Interviewer: The target is a nucleotidyltransferase from Cyanophyceae.

Target sequence: MSNTIAIHPSIHIDCDRLRKLCQHWQIIELALFGSVLREDFRPDSDIDLLITWDAQSHWTLLDFAQMHEDFALLLDRPVDLVSKRAIESSNNPLRRKEILNTAQLIYQK

Starting minibinder: MSKKKLKSSIKKEALKALGIYGYKFYRKNFGFTPEEAYNDLESVMKLGGFEPFTKEEYDKIVKEAEKDDGSSITTKIIAALKLLASLAQ

Predicted structure:
Amino acid sequence: MSNTIAIHPSIHIDCDRLRKLCQHWQIIELALFGSVLREDFRPDSDIDLLITWDAQSHWTLLDFAQMHEDFALLLDRPVDLVSKRAIESSNNPLRRKEILNTAQLIYQK
Amino acid sequence: MSKKKLKSSIKKEALKALGIYGYKFYRKNFGFTPEEAYNDLESVMKLGGFEPFTKEEYDKIVKEAEKDDGSSITTKIIAALKLLASLAQ
Repeated sequence: MSNTIAIHPSIHIDCDRLRKLCQHWQIIELALFGSVLREDFRPDSDIDLLITWDAQSHWTLLDFAQMHEDFALLLDRPVDLVSKRAIESSNNPLRRKEILNTAQLIYQK
Repeated sequence: MSKKKLKSSIKKEALKALGIYGYKFYRKNFGFTPEEAYNDLESVMKLGGFEPFTKEEYDKIVKEAEKDDGSSITTKIIAALKLLASLAQ
């Protein structure tokens, strides 16, 4: 049976590819947020990804650059990778509430 | 300005941007202290063949990184890394 996720009506991704990429980067949760969930999403919009890494993971800036490229290739468009833990500790309560209340989980370990 | 002087100036600005946005990345994503962030930045810079920031340089970077400029940390880091890679041959 086909395993695809429609993250937007115009964007479908293979679940096996998503799972393998998340496992490679030790991601335990991945969610969509931002414009991809709204009517104002444009063809040139970034896809905002809310990520939770395994607690034992340790990523350098070079790892982050590779992770960014991997997800951009998977989604065939620019991405913005945002840590869920960083959002939870943010001093901006409006941004924190908006993101956490609207995020749509697409992968969980 | 000679080609080598231009490359050196572009490299210096790209390293500064990497410092600023790398610091923001470590602080926001992992809660690193300034010293912890310096150690990881130092490691990345040495792997790339670049001299680490002096203490004076890093103090300025931290001060600048505390400003909220509204830009995407991800976009700035990626742009800086791509520019540095293009200059390294």

All structures and binding effects here are inferred by computation, not measured.

Identify the impact of the binder replacement D40T on binding strength.

Designer: Predicted binding strength decreases, and the starting design remains the template. Asp40, in the binder's helix 2, has no steady contact with the target, yet with threonine the complex cannot be modelled confidently. Contacts don't explain this, though threonine's branching near the backbone may suit the helix poorly.

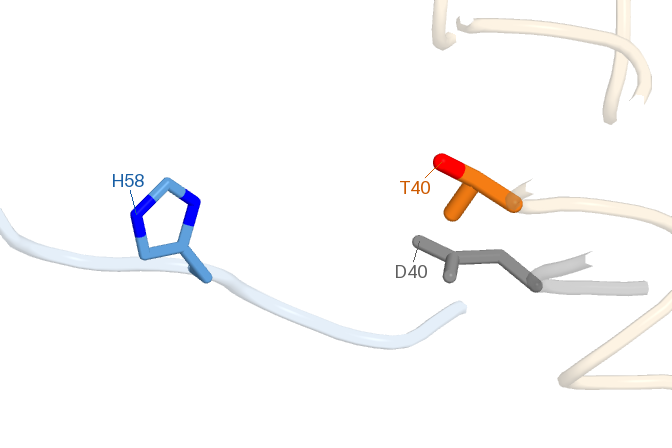
D40T near target His58, with the old side chain in gray, the new one in orange and target residues in blue. In every panel, a dashed line is a polar contact in that particular model; a bond that most other predictions lack is treated as absent in the text.

Interviewer: Does I78N leave the binder's affinity intact?

Designer: No, predicted affinity drops. Ile78, in helix 4, rests against Ala65 and His68 on a target helix. With asparagine there is no reliable pose, perhaps because a polar amide is a poor cover for alanine's methyl group and the histidine ring.

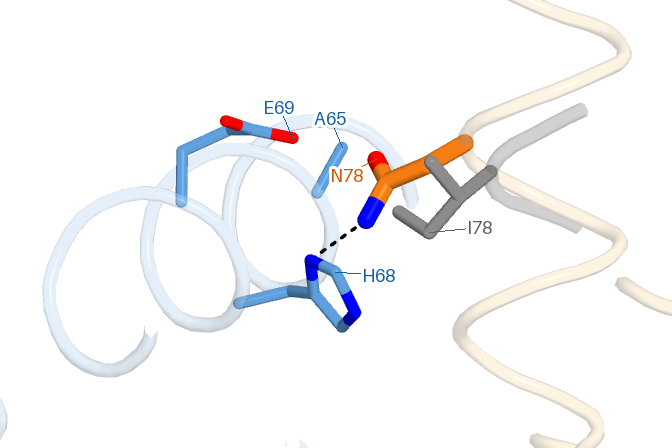
I78N with target Ala65, His68 and Glu69.

Interviewer: How does V44A change affinity for the target?

Designer: It probably lowers it in the model. Val44, in helix 2, packs against the target's Leu62. Alanine may be too short to fill that hydrophobic space, and the binder's placement becomes uncertain.

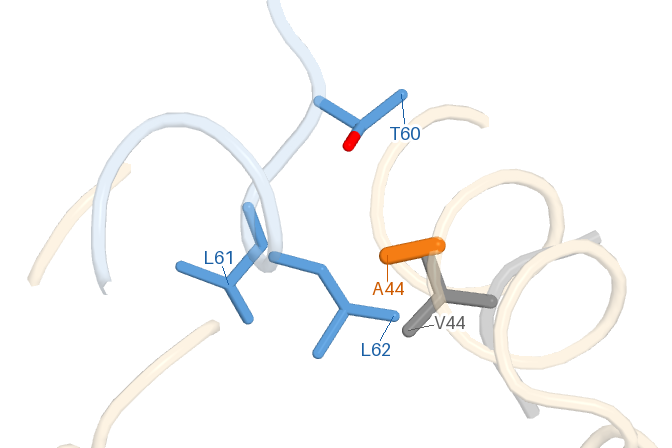
V44A with target Thr60, Leu61 and Leu62.

Interviewer: True or false: K28P with I78T strengthens binding.

Designer: False; predicted binding gets weaker. In the template, Lys28 of helix 1 lies against target Ala86, and Ile78 covers Ala65 and His68. The variant has no dependable pose. Proline can disrupt a helix and threonine adds polarity, so either could be responsible.

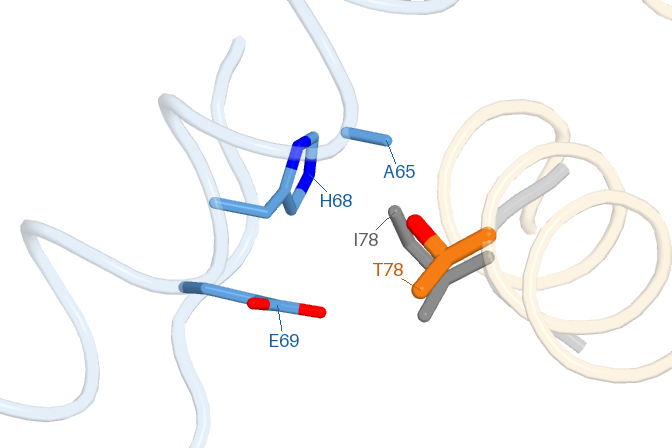
I78T with target Ala65, His68 and Glu69.

Interviewer: Would you expect D40W with I77A to destabilise the complex?

Designer: Yes, it is predicted to be strongly destabilised, with no clear docking position. Ile77, in helix 4, packs against target Leu61, and alanine removes most of that side chain. Tryptophan meanwhile adds bulk where Asp40 makes no steady contact. Their effects can't be separated.

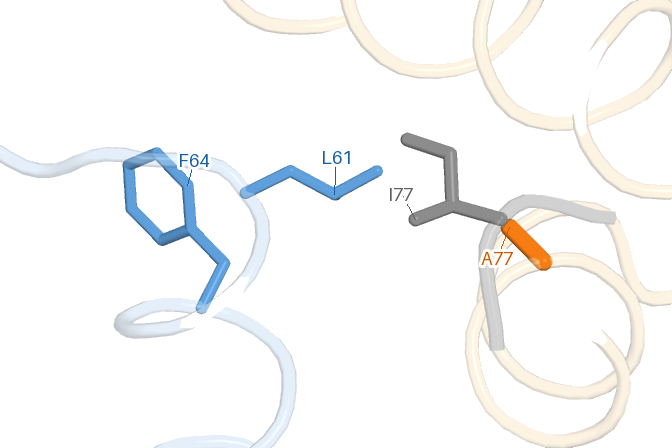
I77A with target Leu61 and Phe64.

Interviewer: Identify the impact of N29K on binding strength.

Designer: Predicted binding strength increases, and this variant becomes the template. Asn29, in helix 1, only grazes target Ser83. Lysine, longer and positively charged, forms a salt bridge with target Asp80, and its backbone hydrogen-bonds to Ser83, including a backbone-to-backbone bond.

The pose shifts too. The binder's Phe30 now packs against Trp53 and Phe64, and its backbone bonds to Ser83. The binder gives up Val44's contact with Leu62, Ser72's hydrogen bond to Asp80 and Thr74's contact with Phe64. Anchoring helix 1 to the target's strand seems to outweigh those losses.

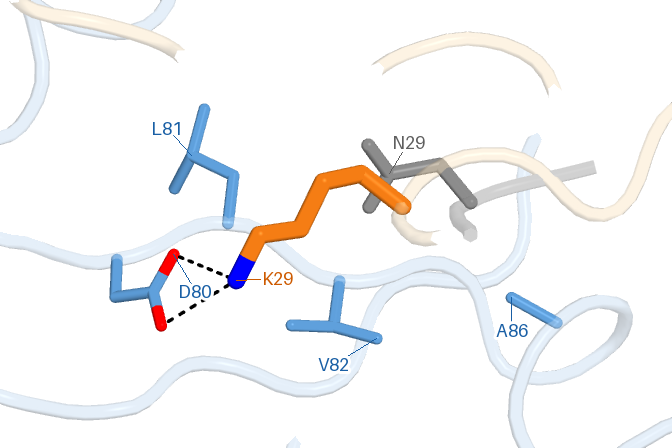
N29K with target Asp80, Leu81, Val82 and Ala86, the old binder overlaid on the new pose.

Interviewer: Does T74I with I78V leave affinity intact?

Designer: Predicted affinity actually increases, and both helix 4 replacements enter the template. Thr74 contacts target His68, whereas isoleucine covers both Ala65 and His68. Ile78 has been covering that pair, and the shorter valine only brushes Ala65 and Glu69. Position 74 appears to take over the hydrophobic patch, but neither replacement can be credited alone.

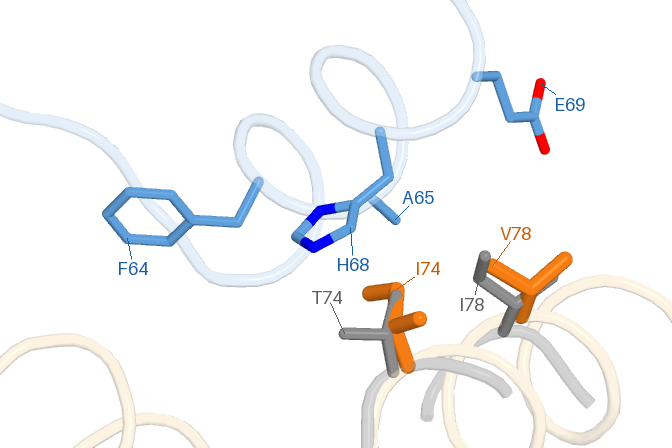
T74I and I78V with target Phe64, Ala65, His68 and Glu69.

Interviewer: How does E36K change affinity?

Designer: It is predicted to lower it sharply. Glu36, in helix 2, makes a salt bridge with target Arg85. Lysine removes the negative partner and offers the arginine a like charge, which plausibly explains why no convincing pose remains.

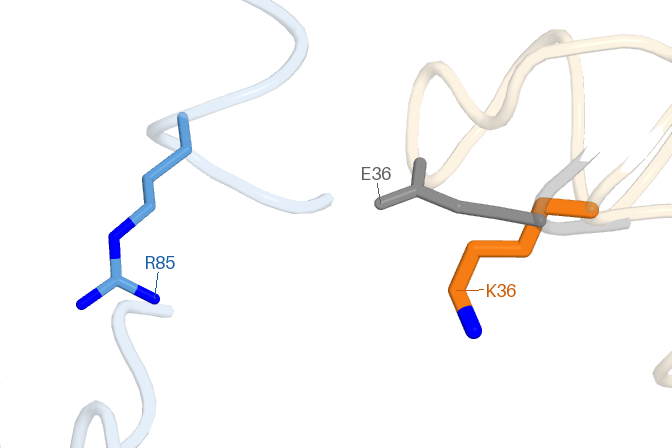
E36K with target Arg85.

Interviewer: True or false: F30Q strengthens binding.

Designer: True, predicted binding improves, and Gln30 joins the template. Phe30 packs against target Trp53, Phe64 and Ser83. Glutamine keeps both aromatic contacts and the backbone hydrogen bond to Ser83, losing only the packing against that serine. No new contact explains the gain, though a slimmer, polar side chain may fit better beside the strand.

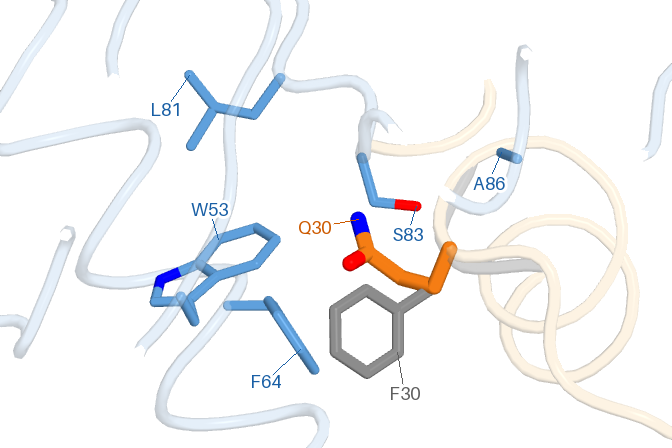
F30Q with target Trp53, Phe64, Leu81, Ser83 and Ala86.

Interviewer: Would you expect F32L to destabilise the complex?

Designer: Yes, severely, according to the prediction. Phe32 sits in the loop after helix 1 and makes only glancing contact with target Arg85, yet with leucine the pose is unresolved. So light a contact hardly accounts for that. The ring may support the binder's own loop.

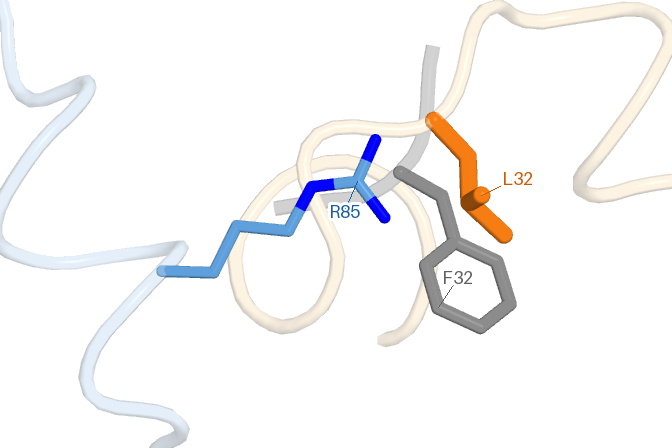
F32L with target Arg85, the variant overlaid on the template's pose.

Interviewer: Identify the impact of E36S on binding strength.

Designer: Predicted binding strength decreases greatly, and the binder has no trustworthy placement. Serine is short and neutral, so it cannot replace Glu36's salt bridge to target Arg85. It brings no repulsion, which suggests that losing the glutamate is damaging in itself.

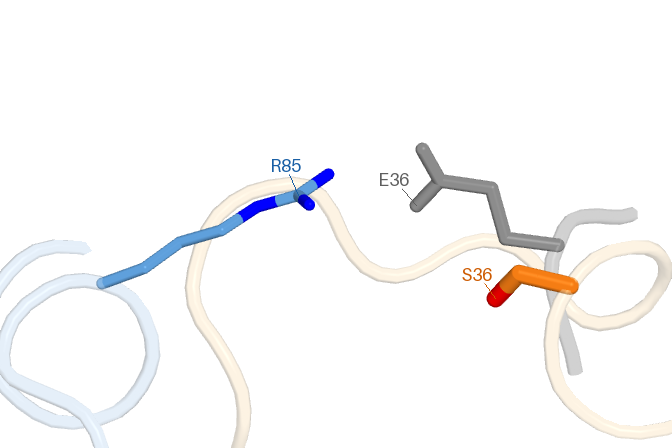
E36S with target Arg85, the variant overlaid on the template's pose.

Interviewer: Does F25M leave affinity intact?

Designer: No, predicted affinity drops steeply. Phe25, in helix 1, spans target Leu61, Phe64 and His68, while methionine holds only Phe64. The binder shifts, losing Tyr26's contact with Leu61, along with Lys29's salt bridge to Asp80 and backbone-to-backbone bond with Ser83. Lys28 gains packing against Ala86 and hydrogen bonds to Arg85 and Ser89, apparently too little to compensate. A flexible chain seems unable to seat the helix as the broad ring does.

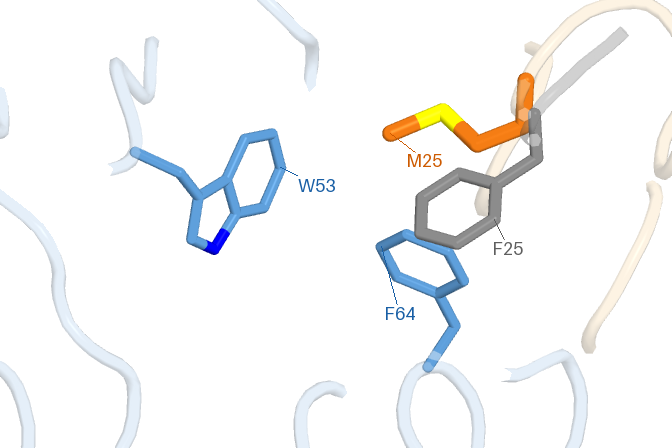
F25M with target Trp53 and Phe64, the old binder overlaid on the new pose.

Interviewer: How does G19K with F32Y change affinity?

Designer: It probably leaves predicted affinity about the same, and the template stays as it is. Position 19, in helix 1, has no steady target contact as glycine or lysine. Tyr32 keeps phenylalanine's light touch on target Arg85 and also skims Phe64. Set beside the leucine result, this fits a preference for an aromatic ring at 32.

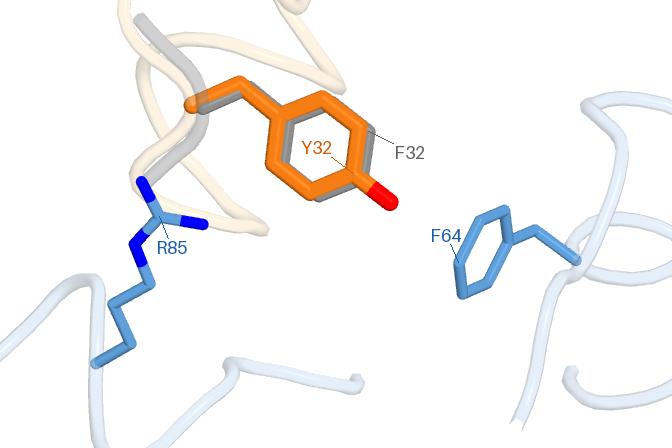
F32Y with target Phe64 and Arg85.

Interviewer: True or false: I77M strengthens binding.

Designer: False; predicted binding is essentially unchanged, so Ile77 stays. Both hydrophobic side chains pack against target Leu61. Elsewhere, the binder's Lys29 gains packing with Asp80, Gln30 a hydrogen bond to the target's Leu81 backbone, and Val44 contact with Leu61. Phe25 loses His68 and Ile74 loses Ala65, so the exchanges seem to cancel.

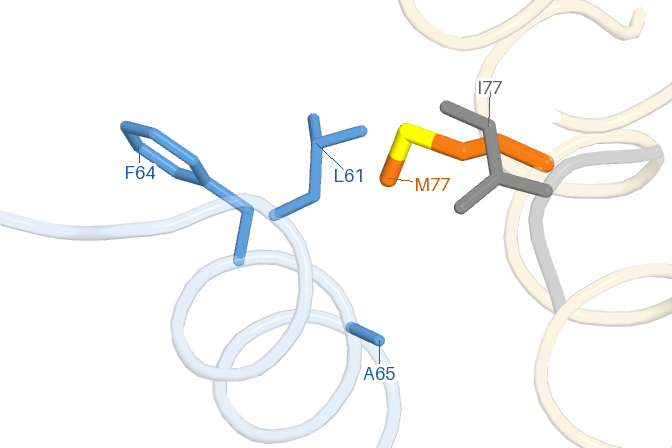
I77M with target Leu61, Phe64 and Ala65.

Interviewer: Would you expect E36K to destabilise the complex now that the template carries Gln30?

Designer: Yes, the predicted destabilisation is again large. Glu36 still pairs with target Arg85, and reversing its charge again leaves the pose undetermined. Gln30 does not appear to relieve the dependence on that salt bridge.

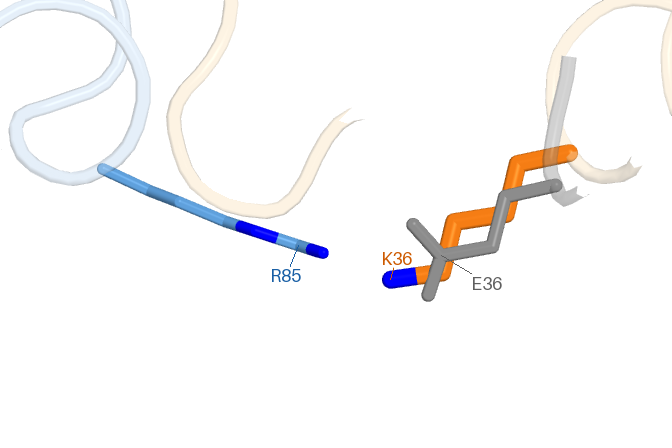
E36K with target Arg85, the variant overlaid on the template's pose.

Interviewer: Identify the impact of D40N on binding strength.

Designer: Predicted binding strength increases, and this becomes the template. Asp40 now just brushes Trp59 in a target loop, and asparagine does the same, so contacts don't explain the gain. Removing the charge while keeping the shape may help. Threonine, also neutral, fares worse in the starting design, so shape or context probably matters too.

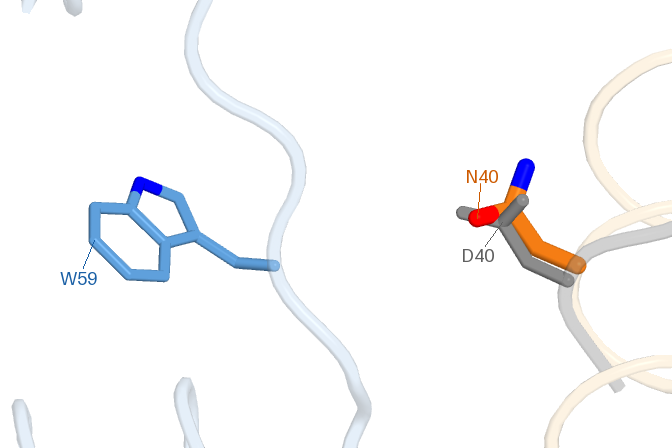
D40N with target Trp59.

Interviewer: Does F25H leave affinity intact?

Designer: No, predicted affinity falls a long way. Phe25 covers target Leu61, Phe64 and His68, but with histidine the model finds no secure arrangement. Histidine is aromatic but smaller and more polar. Taken with methionine, it suggests this site needs both a broad ring and hydrophobic character.

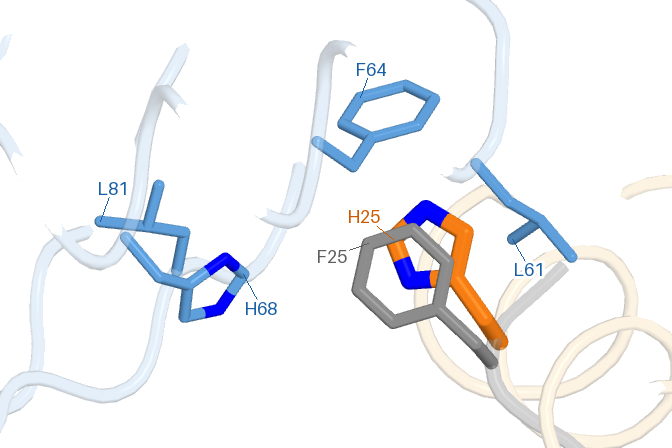
F25H with target Leu61, Phe64, His68 and Leu81, the variant overlaid on the template's pose.

Interviewer: How does Y26W with E36Q change affinity?

Designer: It is predicted to lower it greatly, leaving no reliable pose. Tyr26, in helix 1, packs against target Leu61, where tryptophan may be too bulky. Glutamine resembles Glu36 in shape but lacks the charge for a salt bridge with Arg85. The other replacements at 36 suggest that loss could suffice, so tryptophan's own effect is unknown.

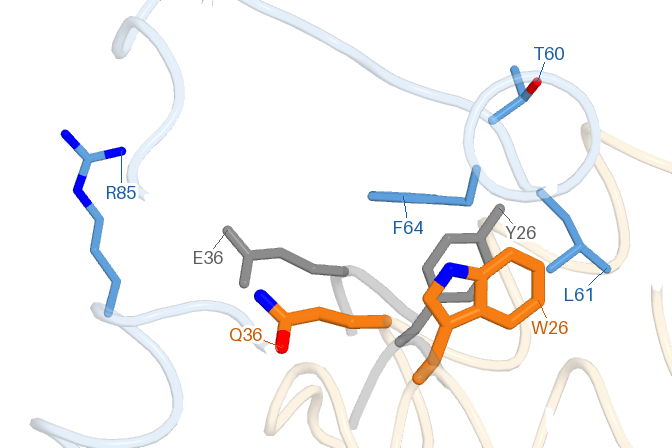
Y26W and E36Q with target Thr60, Leu61, Phe64 and Arg85.

Interviewer: Which design is best overall?

Designer: The one carrying N29K, F30Q, D40N, T74I and I78V. It is predicted to bind far better than the starting design, with a confidently modelled interface.

Its sequence: MSKKKLKSSIKKEALKALGIYGYKFYRKKQGFTPEEAYNNLESVMKLGGFEPFTKEEYDKIVKEAEKDDGSSIITKIVAALKLLASLAQ

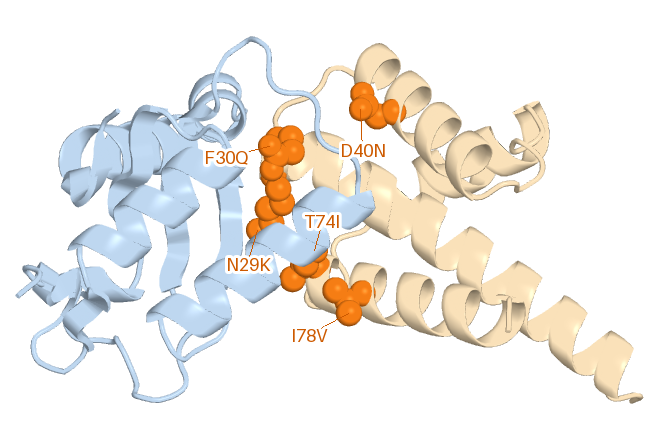
The whole final complex, with the target in pale blue, the binder in pale orange and side chains that differ from the start as orange spheres.

Interviewer: What does this target want from a binder?

Designer: The predictions favor hydrophobic cover for the target helix running from Leu61 to His68. The binder's Phe25 is central, spanning Leu61, Phe64 and His68. Leu18, Tyr26, Val44 and Ile77 also gather around Leu61, with methionine tolerated at 77. Ile74 covers Ala65 and His68, with valine accepted at 78 alongside it, and the binder's own Leu81 meets Leu62.

Beside that patch, they favor complementary charges: a lysine at 29 for target Asp80 and a glutamate at 36 for Arg85. Backbone hydrogen bonds run from binder residues 29 and 30 to Ser83, and from Gly31 to Arg85. Glutamine is preferred to phenylalanine at 30, against Trp53 and Phe64, and asparagine to aspartate at 40, near Trp59.

The predictions argue against removing the negative charge at 36, using a flexible or polar substitute for Phe25, or giving up the ring at 32, however light its contact. In the starting pose, they also disfavor shrinking Val44, placing threonine at 40 or putting a polar amide at 78.